User: The target is a four helix bundle protein: MRNDKDNLIVKLTFEFALEIISFSEEIRKTNRFEMASQIFRSGTSIGANIREAQNAESKADFIHKFKISAKETDELLFWLELCQNSEFYPNPNEELFKKLQSINLIISKIISSSKKG

The starting antibody Fv, numbered sequentially along each chain, is: VH: EVQLVESGGGLVQPGGSLRLSCAASGFTFSDFRMNWVRQAPGKGLEWVGEIFDADLGYTTHYAESVKGRFTISRDDSKNSLYLQMNSLKTEDTAVYYCARLVFMTFGIEDEDDRKSPWGQGTTVTVSS VL: DIVMTQTPLSLSVTPGQPASISCKSSQSLLGPLGVQVLNWVLQKPGQSPQRLIYEASNRDSGVPDRFSGSGSGTDFTLKISRVEAEDVGVYYCMQGIALVTFGQGTKLEIK

A model of the two together, with the target as the first chain:
Amino acid sequence: MRNDKDNLIVKLTFEFALEIISFSEEIRKTNRFEMASQIFRSGTSIGANIREAQNAESKADFIHKFKISAKETDELLFWLELCQNSEFYPNPNEELFKKLQSINLIISKIISSSKKG
Amino acid sequence: EVQLVESGGGLVQPGGSLRLSCAASGFTFSDFRMNWVRQAPGKGLEWVGEIFDADLGYTTHYAESVKGRFTISRDDSKNSLYLQMNSLKTEDTAVYYCARLVFMTFGIEDEDDRKSPWGQGTTVTVSS
Amino acid sequence: DIVMTQTPLSLSVTPGQPASISCKSSQSLLGPLGVQVLNWVLQKPGQSPQRLIYEASNRDSGVPDRFSGSGSGTDFTLKISRVEAEDVGVYYCMQGIALVTFGQGTKLEIK
Repeated sequence: MRNDKDNLIVKLTFEFALEIISFSEEIRKTNRFEMASQIFRSGTSIGANIREAQNAESKADFIHKFKISAKETDELLFWLELCQNSEFYPNPNEELFKKLQSINLIISKIISSSKKG
Repeated sequence: EVQLVESGGGLVQPGGSLRLSCAASGFTFSDFRMNWVRQAPGKGLEWVGEIFDADLGYTTHYAESVKGRFTISRDDSKNSLYLQMNSLKTEDTAVYYCARLVFMTFGIEDEDDRKSPWGQGTTVTVSS
Repeated sequence: DIVMTQTPLSLSVTPGQPASISCKSSQSLLGPLGVQVLNWVLQKPGQSPQRLIYEASNRDSGVPDRFSGSGSGTDFTLKISRVEAEDVGVYYCMQGIALVTFGQGTKLEIK
């Protein structure tokens, strides 16, 4: 049995999801429930899909789950940038952006490698 | 036979520019992420950067030491990889290798696609 | 950046004797599907680098079985059971999970 929790991308995305939960709760305290919900969903879906990919039924399924996570990182980036540039929401800290960029890099490397190294 | 052949190295003054080329053959170049790696005289290997395939938007990443000065590009119709080097410094003096770096082989059935070839290198000397 | 640290940086070995090279990473190199994202590369004198070991323990085609790689997570080892004159060169470990970084290199010489 593989030790999926020690897998770098699984670990990094789990830790990131915890930070996203904290930020989404900060937004909920301002009664901005729609934005909080979007950030919670997209931010936690990154890691959830990566964890599911560890037990993918096929290579195609594996790549698909990682591509879903890549899409969720792009979507979350958009939401965080909206928060950063709108007076209605708390500002995300710079560490959230840096971690999301690192996660995006690693996801892209894994997708690329799964296709042809 | 999978091959990578670099060209374009030479002597250049600090602050100058130089463009390296890498000709690929023997594999479907457009499918692969490609890399530049360099080695200063008497020193170890240093990764310079990478460029992804079209499916991943030709995204590039660079080592911090060259970010903002070097640009990696590719032309899939010519099976060619390029390195544009601007604002060159004496510490950029090195042999520059073109490489297909393969780390993970799951799902790769073609034996040639599992290989991780390096070119012979081309020498860049940045000196007054 | 993931830092790769090799020890020793230099080895002088009597032919026929074993050699061992350690590589430690600052973060886990465990990738998806249980894959260790670590290669060992040899650069013989006057030559381009060539991959010897991929995924920590798999030998490339044409690499003699006296070479073996092992390890997981952050700790990896390359072993040569009986060093031969043709094994001279500089050995690098390298990771490819987050960008690419190399160890410092280990120069192997014949005593």

Advisor: Every structure and outcome here comes from computational prediction, not from laboratory measurement.

User: What does light-chain G31N do?

Advisor: It is predicted to weaken binding sharply. The backbone of this CDR-L1 glycine hydrogen-bonds to target N7, whereas the mutant has no reliable bound structure. Asparagine may be a poor fit for the loop here. The starting design remains the current lead.

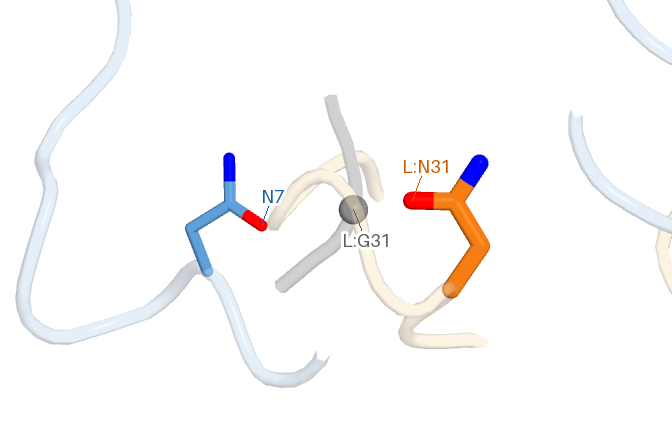
Light-chain G31N beside target N7, with the old residue gray, the new one orange and target residues blue. Here and below, any dashes link polar atoms that lie close in one sampled model; the description keeps to bonds found in a majority of the models.

User: And light-chain A98L?

Advisor: Predicted binding is much stronger, making this mutant the current lead. In CDR-L3, alanine touches only target I106, while leucine also reaches S102 and L105, probably covering more of the helix's nonpolar face. Elsewhere, target K109 gains contact with heavy-chain M104 and loses its salt bridge to heavy-chain E50.

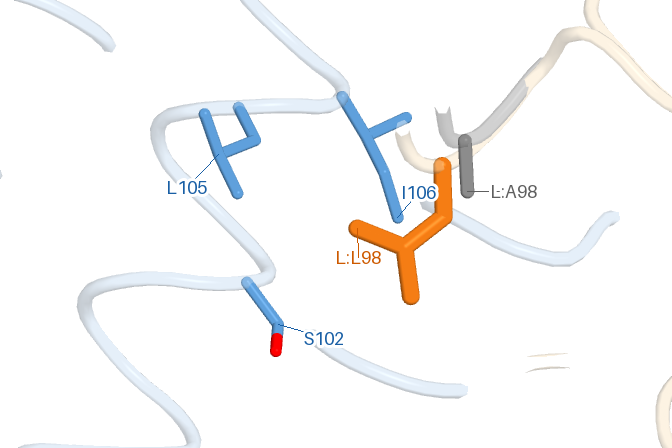
Light-chain A98L with target S102, L105 and I106.

User: With that leucine kept, what about heavy-chain M104L?

Advisor: This is predicted to weaken binding greatly. The CDR-H3 methionine lies across target K109, I110 and S113, but leucine retains only S113, suggesting that the shorter, branched side chain lacks the reach. Heavy-chain I108 also loses target K116.

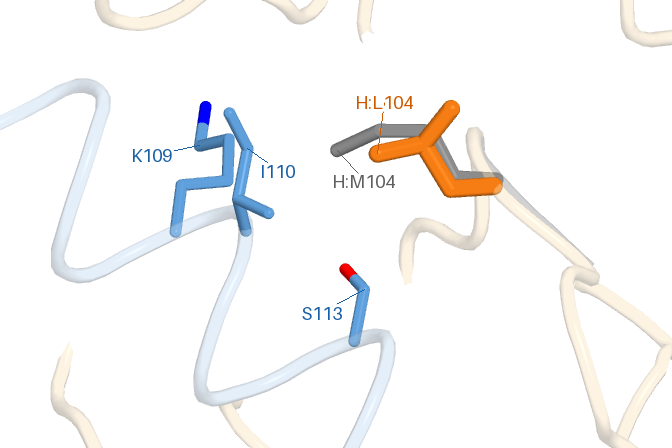
Heavy-chain M104L with target K109, I110 and S113.

User: How does light-chain L98M compare with the current lead?

Advisor: It weakens predicted binding, so leucine stays. Methionine keeps target I106 but gives up S102 and L105, and the return of the salt bridge between heavy-chain E50 and target K109 does not compensate. Shape seems to matter here as well as hydrophobicity.

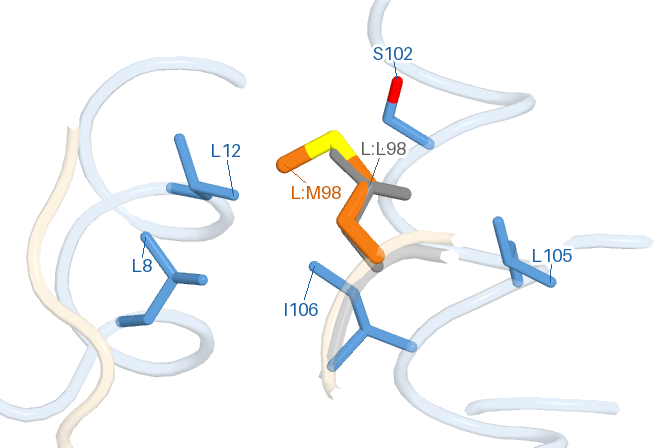
Light-chain L98M with target L8, L12, S102, L105 and I106.

User: What happens with heavy-chain M104F?

Advisor: A large loss of binding is predicted. Phenylalanine holds target S113 but loses K109 and I110, while light-chain I97 comes away from target I106 and I110. The rigid ring may disturb neighbouring packing that the flexible methionine allows.

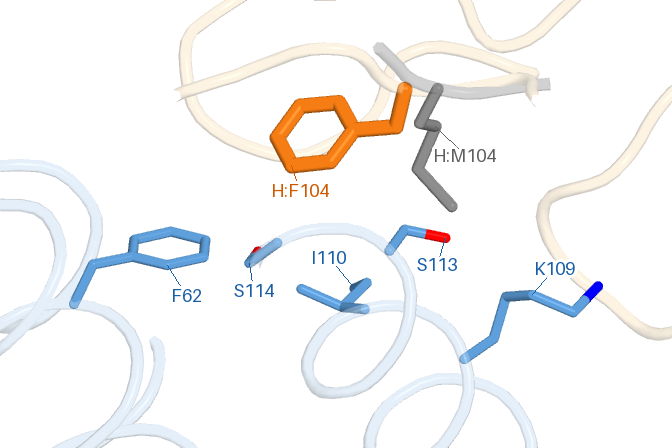
Heavy-chain M104F with target F62, K109, I110, S113 and S114.

User: And light-chain G96Y?

Advisor: Binding is predicted to weaken. This CDR-L3 position keeps its backbone hydrogen bond to target K109, but the heavy-chain contacts rearrange. Although some new ones form, heavy-chain M104 loses target K109 and S113, and heavy-chain F106 loses target S114. The added bulk probably crowds CDR-H3.

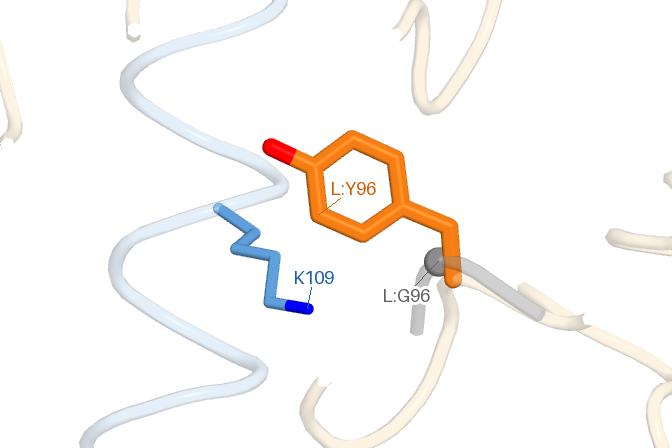
Light-chain G96Y beside target K109.

User: What does heavy-chain F106L change?

Advisor: Predicted binding stays about the same, and the current lead keeps phenylalanine. Either side chain at this CDR-H3 position rests against target S113 and S114, so the aromatic ring appears unnecessary.

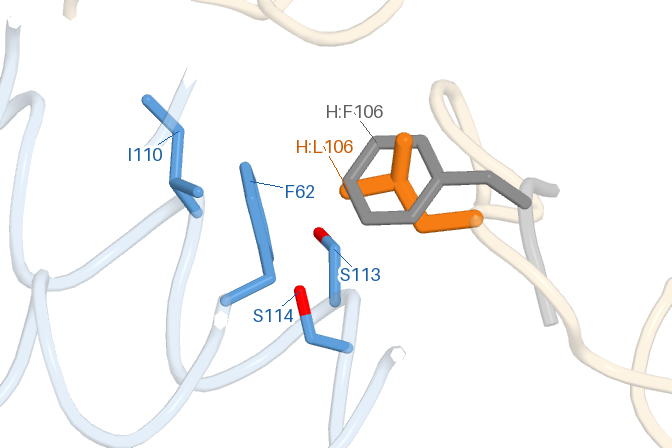
Heavy-chain F106L with target F62, I110, S113 and S114.

User: How does heavy-chain E50D fare?

Advisor: It is predicted to weaken binding severely. In the current lead, this CDR-H2 glutamate only grazes target K109, and with aspartate the complex cannot be modelled with confidence. So faint a contact does not explain the loss, but keeping the negative charge is evidently not enough.

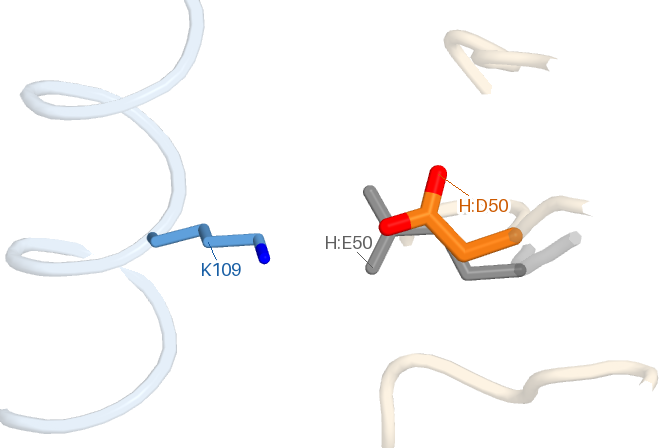
Heavy-chain E50D beside target K109.

User: What about heavy-chain F32D?

Advisor: Modelled binding falls steeply. The CDR-H1 phenylalanine lies against target K116, while the mutant has no dependable placement on the target. Lysine has a long hydrocarbon stem beneath its charge, and a ring may suit that stem better than a short acid does.

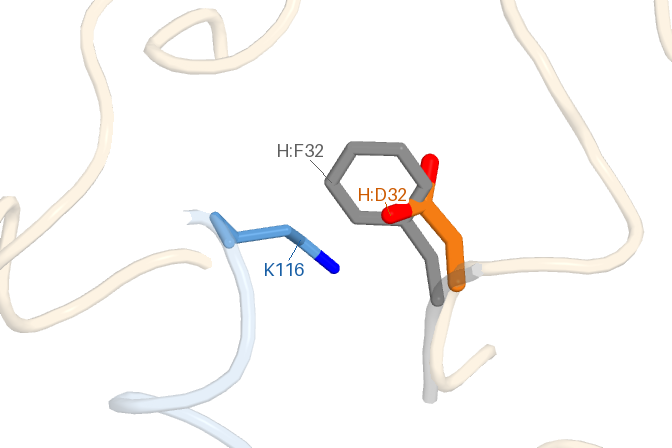
Heavy-chain F32D, laid onto the earlier design's pose, beside target K116.

User: And heavy-chain M104D?

Advisor: The prediction is much weaker binding. Methionine's packing against target K109, I110 and S113 gives way to an uncertain complex. Despite the nearby lysine, aspartate is probably too short for this site and costly to bury.

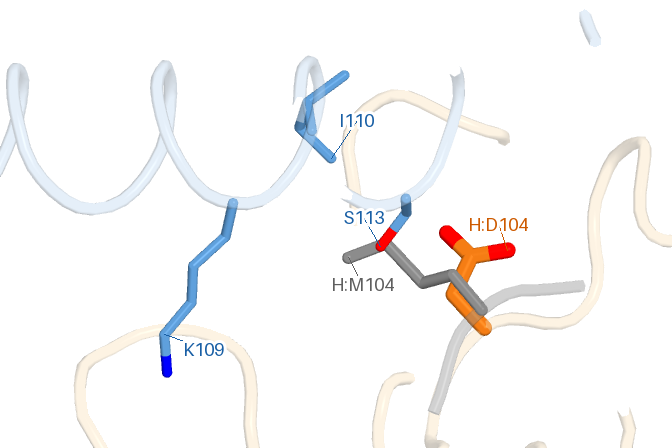
Heavy-chain M104D with target K109, I110 and S113.

User: What is the effect of heavy-chain F52S?

Advisor: Binding is predicted to be essentially unchanged, so the substitution is not carried forward. The CDR-H2 phenylalanine covers target S108, K109 and S112, whereas serine makes no consistent contact. A new hydrogen bond from heavy-chain R33 to target S108 may offset the loss, or the ring may simply contribute little.

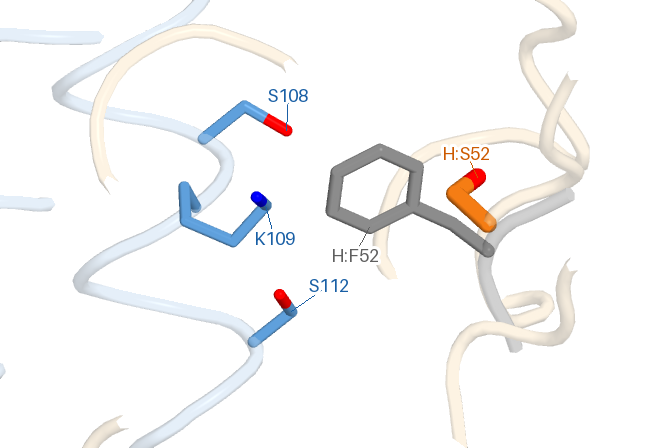
Heavy-chain F52S with target S108, K109 and S112.

User: How about heavy-chain M104V + light-chain I97N?

Advisor: Together they are predicted to weaken binding drastically. In the current lead, the methionine meets target K109, I110 and S113, and the CDR-L3 isoleucine meets target L8, I106 and I110. The mutant yields no trustworthy bound arrangement. Both substitutions could strip nonpolar cover from target I110, but their effects cannot be separated.

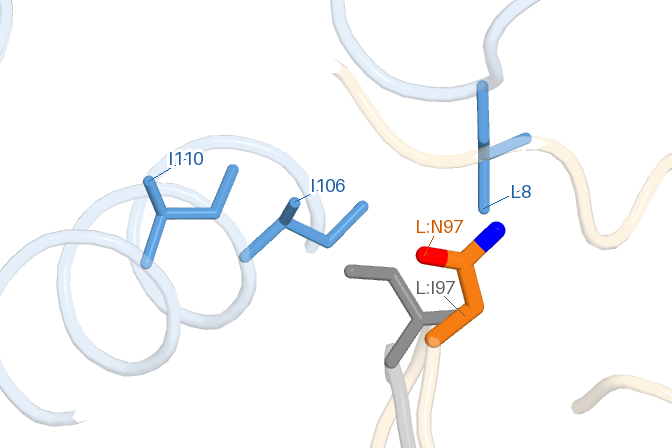
Light-chain I97N with target L8, I106 and I110.

User: What does light-chain P32S do?

Advisor: Predicted binding becomes far weaker. This CDR-L1 proline sits against target F62 and I110, and with serine the antibody's placement is uncertain. A small polar residue likely sacrifices both that packing and proline's stiffening of the loop.

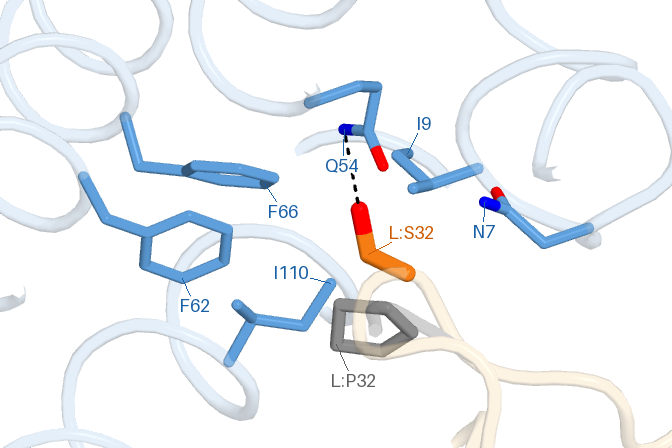
Light-chain P32S with target N7, I9, Q54, F62, F66 and I110.

User: And heavy-chain R33I?

Advisor: It is predicted to strengthen binding, and joins light-chain A98L in the current lead. The CDR-H1 arginine hydrogen-bonds to target S112 and touches target K109, bringing positive charges close together. Isoleucine packs against both without a charge, which plausibly relieves repulsion. Heavy-chain E50 also regains its salt bridge to target K109, and heavy-chain D53 picks up a hydrogen bond to target S112.

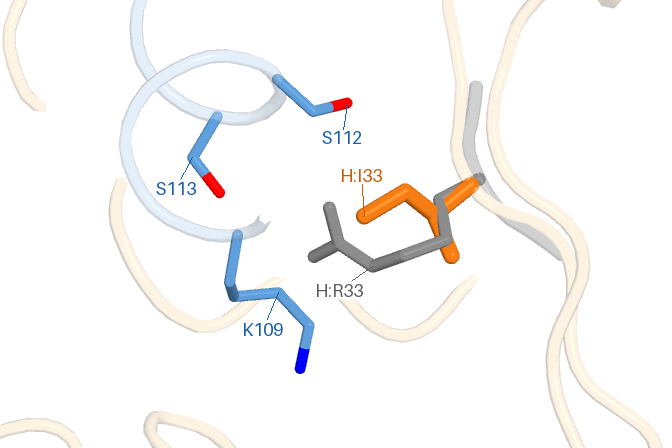
Heavy-chain R33I with target K109, S112 and S113.

User: On that background, what about heavy-chain D53E + light-chain G31A?

Advisor: The pair strengthens predicted binding, and both are kept. In CDR-H2, the longer glutamate preserves the hydrogen bond to target S112 and adds salt bridges to target K115 and K116. The alanine loses glycine's backbone hydrogen bond and only brushes target N7, while neighbouring light-chain P32 gains target I9 and F66. Heavy-chain F106 trades target F62 for S113. The benefit could come from the salt bridges, the CDR-L1 packing or both.

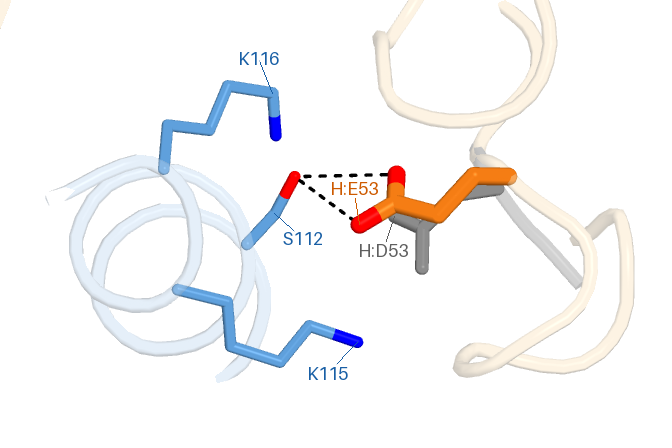
Heavy-chain D53E with target S112, K115 and K116.

User: Which design is best overall?

Advisor: It carries heavy-chain R33I + D53E and light-chain G31A + A98L, and is predicted to bind much more strongly than the start, with a confidently modelled interface.

Its sequence is: VH: EVQLVESGGGLVQPGGSLRLSCAASGFTFSDFIMNWVRQAPGKGLEWVGEIFEADLGYTTHYAESVKGRFTISRDDSKNSLYLQMNSLKTEDTAVYYCARLVFMTFGIEDEDDRKSPWGQGTTVTVSS VL: DIVMTQTPLSLSVTPGQPASISCKSSQSLLAPLGVQVLNWVLQKPGQSPQRLIYEASNRDSGVPDRFSGSGSGTDFTLKISRVEAEDVGVYYCMQGILLVTFGQGTKLEIK

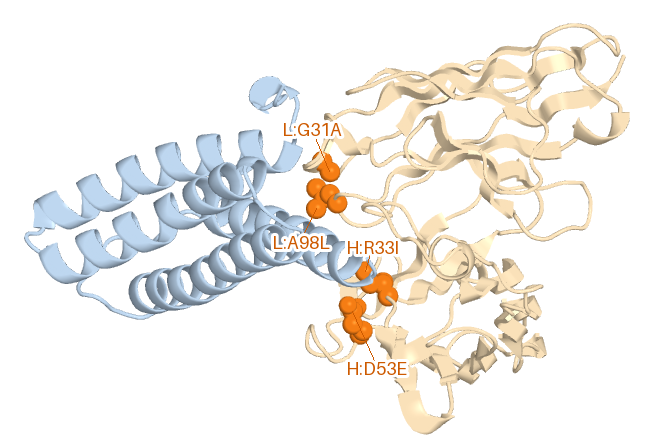
The final complex, with the target pale blue, the binder pale orange and side chains that differ from the start as orange spheres.

User: What does this target want from a binder?

Advisor: The predictions favor closely fitted nonpolar side chains along the target helix bearing L105, I106 and I110. That means leucine at light-chain 98, flexible methionine at heavy-chain 104, and proline at light-chain 32, which also meets target F62. Light-chain I97 belongs to this patch, though its own contribution is not isolated.

Around target K109, K115 and K116, they favor packing combined with long acidic side chains: isoleucine at heavy-chain 33, phenylalanine at heavy-chain 32 and glutamate at heavy-chain 50. Glutamate at heavy-chain 53 has support only in combination with alanine at light-chain 31. Heavy-chain 52 and 106 are more forgiving, accepting serine and leucine respectively.

The predictions argue against a positive charge beside target K109, shortening heavy-chain E50, tyrosine at light-chain 96, asparagine at light-chain 31, and polar replacements for heavy-chain F32, heavy-chain M104 or light-chain P32. At heavy-chain 104 and light-chain 98, even hydrophobic replacements are expected to weaken binding when they cover less of the helix.